A proline near the start of a helix lies at the heart of this site, with nonpolar side chains running along the helix beyond it and charged residues off to the sides. It belongs to a DUF2442 domain-containing protein from Thalassobaculum, and the binder set against it was a three-helix miniprotein of 66 residues. Every structure here was predicted, and every change in binding was judged by calculation, without any laboratory measurement.

Target sequence: MTEARPEEPFEFVWSVEYLGPEYLLSVTWRDGRTEEVDLAPLVFRYKILRPLRDLERFRQVAVDEYGNGLVWGDGPDLEVSPEQLRELIESQKGPRLRTSFFRRWMATRHLKQDDVAGLLNVSKRTVAGYATGSAAIDTPTSLAVGLIVGYAKAVTGPEVLTARVREIERYIAA

Starting binder sequence: MISERSREVLLAYQDYILELMPRLQAGGDPDFSDESVERVLSIADMLAEGRLTPKQQRTLDRIISG

Predicted complex (target, then binder):
Amino acid sequence: MTEARPEEPFEFVWSVEYLGPEYLLSVTWRDGRTEEVDLAPLVFRYKILRPLRDLERFRQVAVDEYGNGLVWGDGPDLEVSPEQLRELIESQKGPRLRTSFFRRWMATRHLKQDDVAGLLNVSKRTVAGYATGSAAIDTPTSLAVGLIVGYAKAVTGPEVLTARVREIERYIAA
Amino acid sequence: MISERSREVLLAYQDYILELMPRLQAGGDPDFSDESVERVLSIADMLAEGRLTPKQQRTLDRIISG
Repeated sequence: MTEARPEEPFEFVWSVEYLGPEYLLSVTWRDGRTEEVDLAPLVFRYKILRPLRDLERFRQVAVDEYGNGLVWGDGPDLEVSPEQLRELIESQKGPRLRTSFFRRWMATRHLKQDDVAGLLNVSKRTVAGYATGSAAIDTPTSLAVGLIVGYAKAVTGPEVLTARVREIERYIAA
Repeated sequence: MISERSREVLLAYQDYILELMPRLQAGGDPDFSDESVERVLSIADMLAEGRLTPKQQRTLDRIISG
């Protein structure tokens, strides 16, 4: 009886779609699941990915020839693996405001990091971390952004918290 | 000075936050640290009571009026 072989990678990419704002993508896996992923934390963390800060270049995202992640043109180091995508997707599940929406909010309202730091009662360094994805925007802080933008009271209960944050994001994007 | 309509919206959202936070924190969620909960409650109180510095008020005006 042959023992179980090492598991093959389960997550080959079938297609990718630019959603926006900023670095938000929709990834469809070969098993048919579609998931959103915000690549801002990678784009701002790794020097080799710095060319992707240009959104015109970022929008040129494509699926690797063999489905082994995402690629951007002929740049030999402009790629993101399925494992990186999965790590981001898992870390971005739940009721946290995603980095690209925080950045979009600041941009559309012409807010400097110091302005936001003063409103959120956090350091400017913390706001810089929110804007790059190096610091997670925890759930209470994410809701505070919603409070600041005047989101109306709607539904109570912990089971709807993720949906509430996504409503805030849609309000910001509009 | 925020408008009366904006104040009503902020007060309604503040009530939502105040109802939600203790329930989630009682569940032991690490994303709801005491510091983060205190931060959001302090922000809610600051907005509701109008205790904003001139700079904070200008920032808030940009966010709300768009």

In the starting model, that proline, target P140, was surrounded by binder M21, F32, S36 and V40. The binder's first and second helices covered the target's nonpolar stretch through L143, A144, L147 and I148, while its third helix reached target D114, D115 and L119. Each variant was built on the best design so far and compared with it.

The first variant carried F32Y, in the loop between the binder's first two helices, where the phenylalanine had rested against target T139, P140 and L161. The calculation disfavored it. No reliable bound arrangement emerged, so the tyrosine's contacts were unknown. The only chemical difference was a hydroxyl group, which may have been hard to fit or hydrogen bond in these largely nonpolar surroundings.

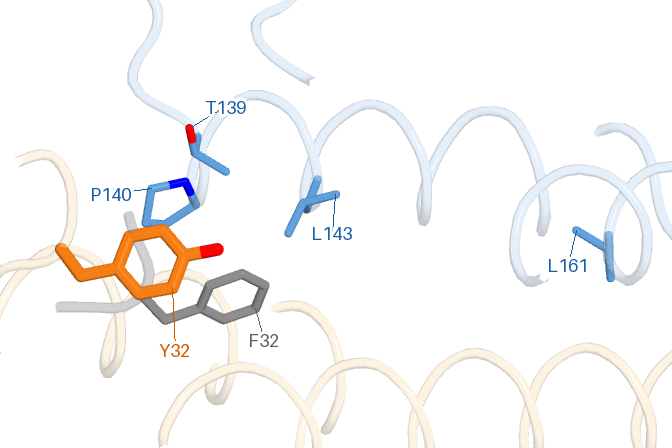
F32Y beside target T139, P140, L143 and L161, with the old side chain gray, the new one orange and target residues blue. Here and below, any dashes link polar atoms that lie close in one sampled model; the discussion ignores those that don't recur across predictions.

R39H and I43V were tried together in the second helix. Binder R39 had touched target V122, and I43 had lain against target L120 and I148. This pair was disfavored, and the model could not place the binder with confidence. Both mutations shortened a side chain that reached the target, so lost packing was a plausible cause, although neither could be blamed individually.

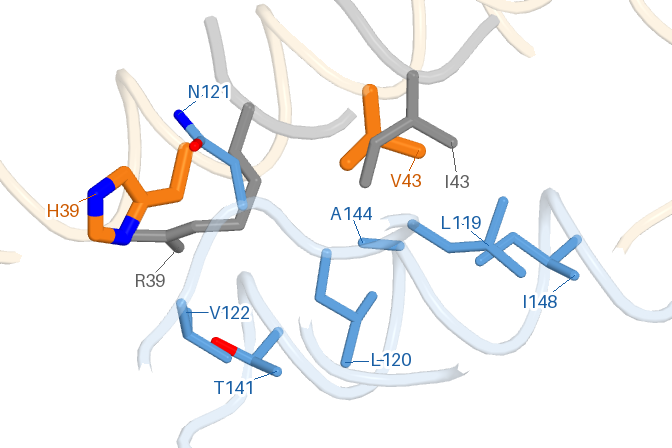
R39H and I43V with target residues including L120, V122 and I148.

In the third helix, L60D was combined with I64V. Binder L60 had only grazed target L119 and I148, and I64 had just brushed I148. The variant was strongly disfavored by the calculation, and its position on the target was uncertain. Such light contacts hardly explained so large an effect. Aspartate forms helices poorly and is costly to bury, so it may have disturbed the binder's own fold, but it was never separated from the valine. The starting design remained in place.

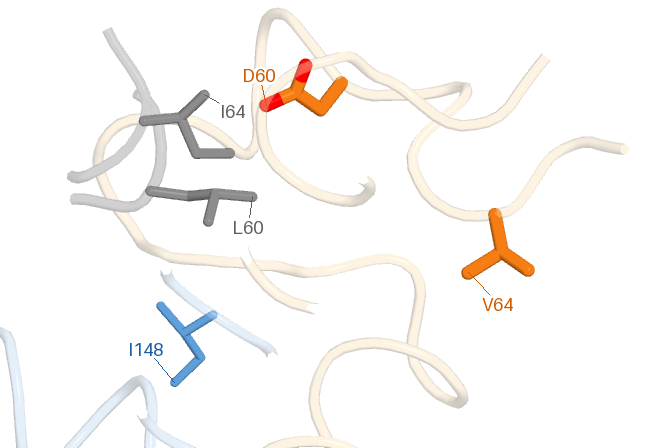
L60D and I64V near target I148, with the variant superimposed on the earlier design's pose.

V40F changed a second-helix valine that had touched target P140 and A144. The calculation favored the mutation, and this variant became the best design so far. The phenylalanine kept both contacts and extended to target L143 and L147. An alanine such as A144 leaves room above a helix surface, and the larger side chain probably filled that room between the proline and the leucines. The whole binder also shifted: its I64 reached target A152, while its Y13 drew away from target G146 and Y151. Some of the gain may have come from this new seating.

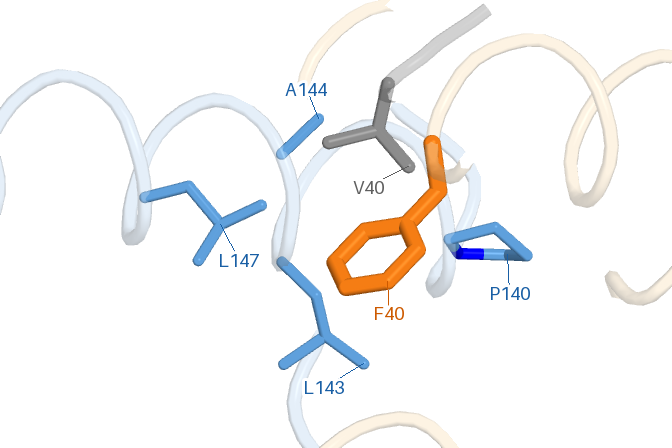
V40F among target P140, L143, A144 and L147.

With F40 carried forward, L20F was tested at a first-helix position that had no consistent contact with the target. The calculation was indifferent, and L20 stayed. The binder moved again, but the phenylalanine found no lasting partner either, so its extra nonpolar surface apparently had nothing to cover.

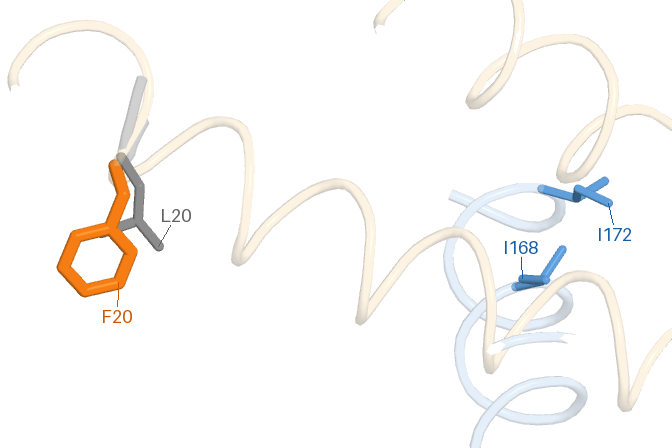
L20F with target I168 and I172.

Near the binder's amino terminus, I2L was paired with V9A. In the current pose, I2 had lain against target Y151, and V9, in the first helix, against target L161. The pair was favored, and both mutations were carried forward. L2 still touched Y151, whereas A9 now met target P158. Elsewhere, binder S36 regained a hydrogen bond to target D138, while I43 and K55 lost some contacts. Alanine suits a helix better than valine and may have fitted more easily beside the target's loop, but the contribution of each mutation was unresolved.

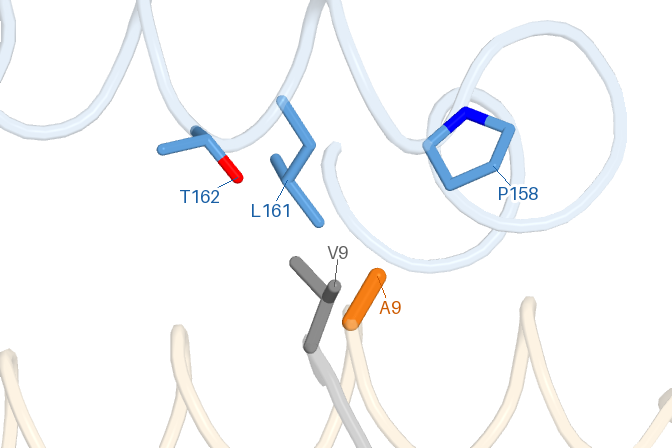
V9A beside target P158, L161 and T162.

T59H and R62N altered the third helix. Binder T59 had touched target D115 and L119, and R62 had formed a salt bridge with D115 while leaning on target H110. The calculation strongly disfavored the combination, and it was dropped. Both new side chains hydrogen bonded to D115, but the salt bridge was gone, and H59 touched target G118 in place of L119. Nearby, binder K55 lost its salt bridge to target D114, and Q56 lost its hydrogen bond to the G118 backbone. Neutral hydrogen bonds were probably a poor exchange for charge pairing at this acidic patch, though the histidine's bulk could also have displaced its neighbors.

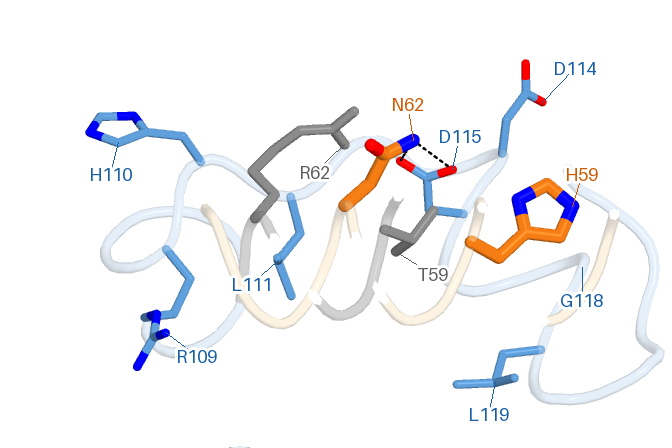
T59H and R62N with target residues including H110, D114, D115, G118 and L119.

L10F replaced a first-helix leucine that had been in contact with target Y151. Favored by the calculation, it joined the best design so far. The phenylalanine retained Y151 and added target G150, while binder L2 reached target V155 and binder I63 met target W105. Glycine has no side chain and leaves the helix backbone exposed, so a flat ring could plausibly lie over G150 while staying against the neighboring tyrosine.

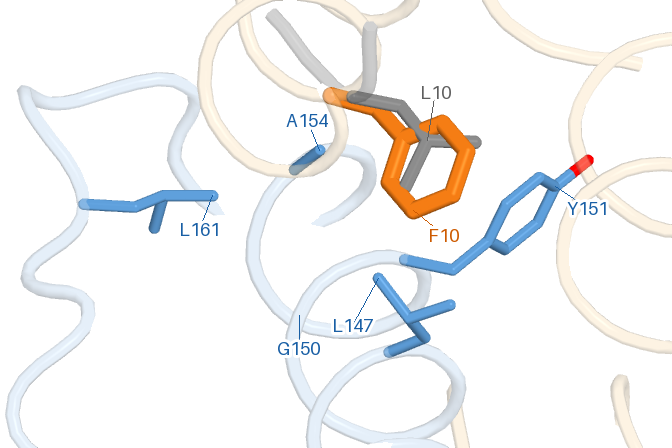
L10F with target L147, G150, Y151, A154 and L161.

Farther along the first helix, I17V trimmed a side chain that had rested on target L143 and L147. The result was essentially unchanged, and I17 was retained. Valine reached the same leucines, which suggested that the missing methylene group was not needed to cover them.

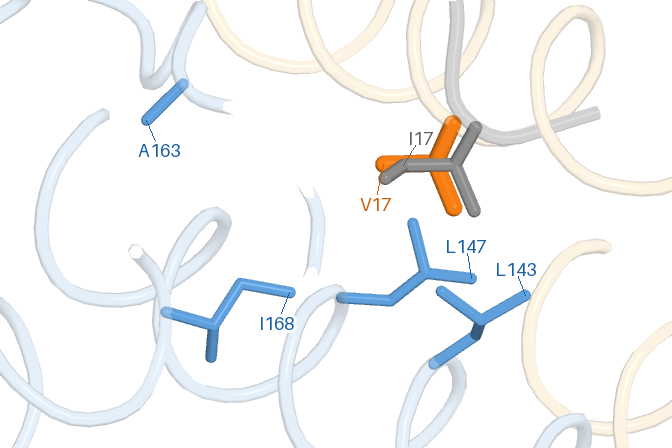
I17V with target L143, L147, A163 and I168.

T59V returned to the third-helix threonine beside target D115 and L119. The calculation showed no clear preference, so the threonine stayed. Valine, which has nearly the same shape but a methyl group in place of the hydroxyl, touched the same residues. A compact side chain seemed sufficient here, with or without the hydroxyl. The result did not reveal how much the larger histidine had cost in the earlier pair.

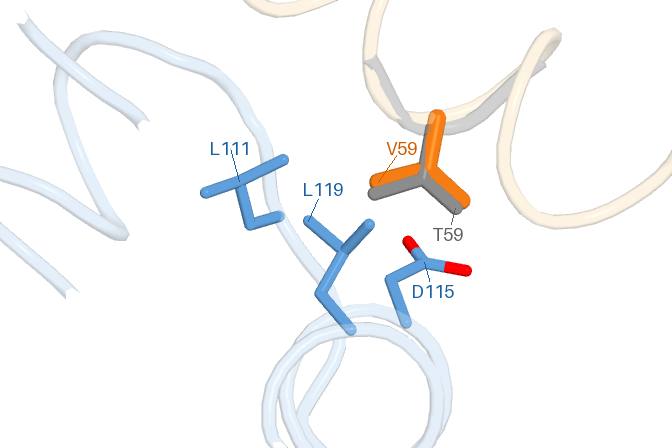
T59V beside target L111, D115 and L119.

F40Q put an amide where the binder's ring had spanned target P140, L143, A144 and L147. This mutation was disfavored by the calculation and was not adopted. Glutamine still reached P140, L143 and A144, but fell short of L147. Its polar end would have to give up water without an evident hydrogen bonding partner, which probably made it a poor occupant of this nonpolar patch.

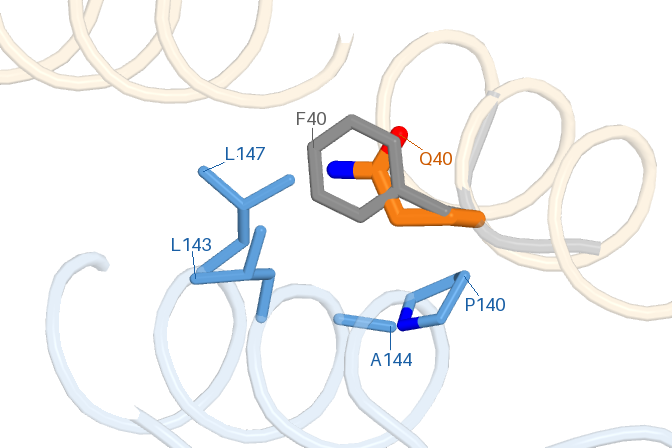
F40Q among target P140, L143, A144 and L147.

Y13K and S36R brought positive charges into the first and second helices. Binder Y13 had hydrogen bonded to the backbone of target G146 and nestled among G146, L147, G150, L161 and I168. Binder S36 had hydrogen bonded to target D138 and touched P140. The calculation disfavored the variant, and both original residues were kept. R36 made a salt bridge with D138 and stayed against P140, but K13 only skimmed target G150, E159 and L161. Losing the tyrosine's broad contact and hydrogen bond was the likelier cause, although the arginine was not tested alone.

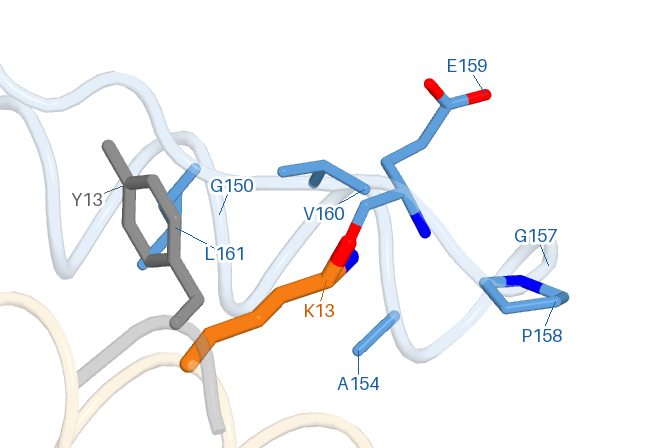
Y13K with target residues including G150, E159 and L161.

Y16R, in the first helix, came with G66Q at the binder's carboxyl terminus. Y16 no longer had a steady partner in this pose, and G66 had made only glancing contact with target T108 and R109. The variant was neither favored nor disfavored, and it was set aside. R16 touched target V165 and formed a salt bridge with E169, while Q66 hydrogen bonded to target R109 and H110. Meanwhile, binder L2 lost target V155, and binder R5 and A9 lost target P158. The new polar contacts may have been worth little in competition with water, or these losses may have offset them.

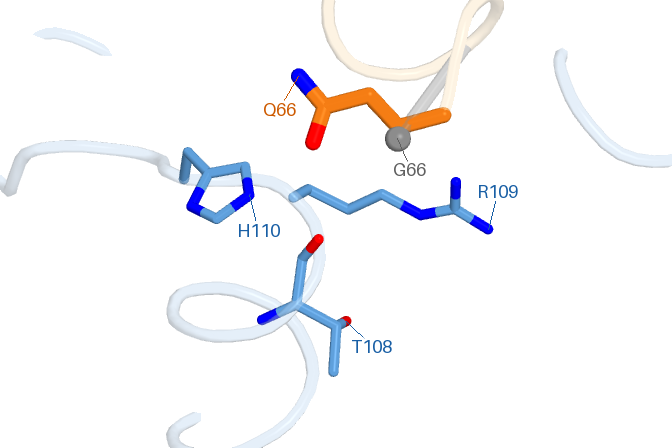
G66Q beside target T108, R109 and H110.

I17L and F40L changed both sides of the binder's grip on target L143 and L147. I17 had touched those leucines, and F40 had covered them along with P140 and A144. The calculation found little difference, leaving the best design so far as it was. L17 lay against target G146 and L147, and L40 against P140, L143 and A144. Like the earlier glutamine, L40 missed L147, yet this variant held its ground. A sizable nonpolar side chain therefore seemed more important than the ring itself, with the caveat that L17 may have compensated.

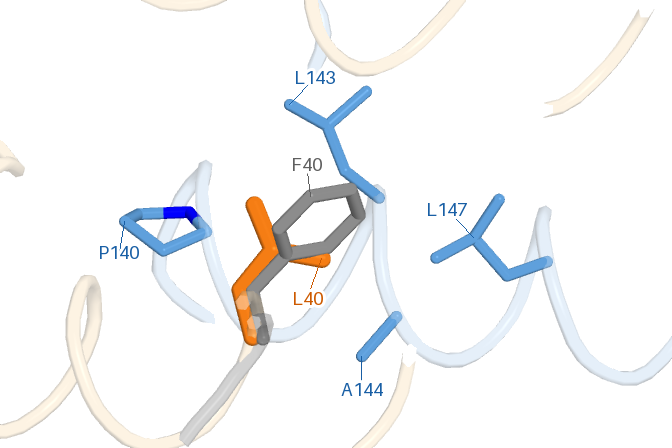
F40L among target P140, L143, A144 and L147.

P30V changed a binder loop residue that had no regular contact with the target. It made no appreciable difference and was not carried forward. The valine only brushed target T139, and neighboring binder D31 lost some of its contact with that threonine. The loop apparently did not depend on the proline's rigidity.

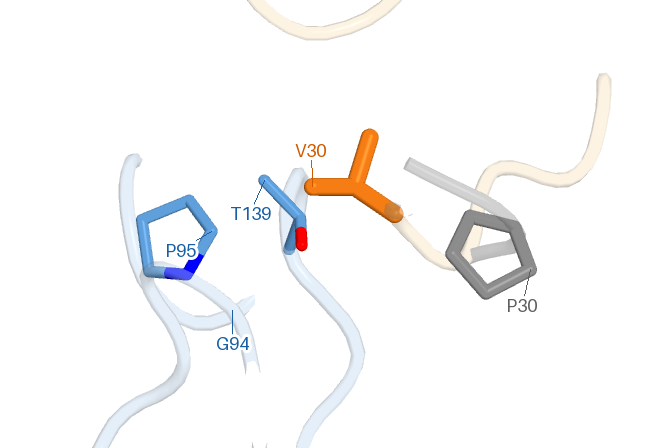
P30V near target G94, P95 and T139.

L47I moved the branch point of a second-helix side chain that had lain against target L147, I148 and Y151. The calculation disfavored the isomer, and leucine was kept. Isoleucine touched the same residues, so the local contacts did not explain the result. Branching next to the backbone may have suited the helix less well or subtly changed the fit, and binder S36 did lose its hydrogen bond to target D138.

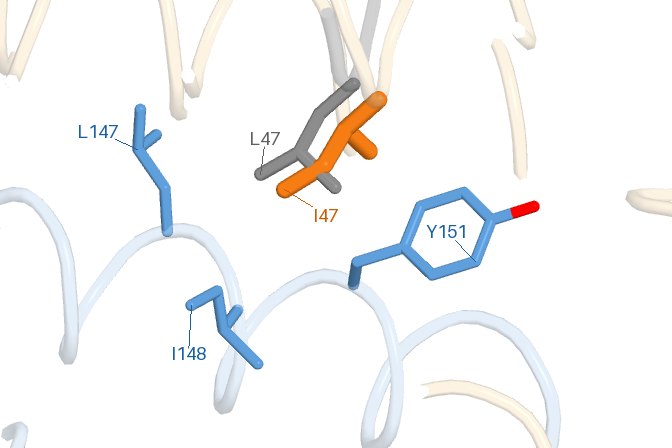
L47I against target L147, I148 and Y151.

The best design overall carried I2L, V9A, L10F and V40F. The calculation favored it strongly over the starting binder, and its interface was predicted with confidence.

Final binder sequence: MLSERSREAFLAYQDYILELMPRLQAGGDPDFSDESVERFLSIADMLAEGRLTPKQQRTLDRIISG

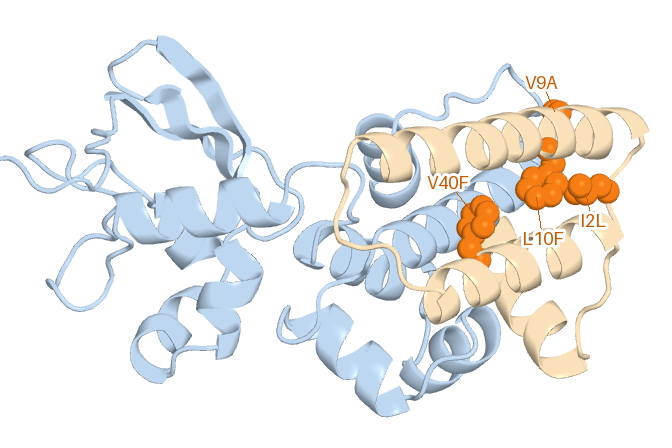
The whole final complex, with the target pale blue, the binder pale orange and the side chains that differ from the start shown as orange spheres.

The predictions favored a binder that covered the target's helix from P140 to Y151 with well-fitted nonpolar side chains. The clearest preferences were for a large nonpolar residue at binder position 40, over P140, L143 and A144, and for phenylalanine at position 10, over G150 and Y151. Phenylalanine was preferred to tyrosine at 32, and leucine to isoleucine at 47. Evidence from paired mutations also supported leucine at 2 with alanine at 9, tyrosine at 13 against G146 and its neighbors, and retaining R39, I43, L60 and I64. At the target's acidic D114 and D115, the models favored keeping the salt bridges from binder K55 and R62, with a compact residue at 59. Positions 17, 20 and 30 tolerated the nonpolar replacements tried. The calculations argued against putting polar or charged groups into the nonpolar center and against trading the salt bridges for neutral hydrogen bonds, while extra polar contacts at the rim brought no predicted gain in binding.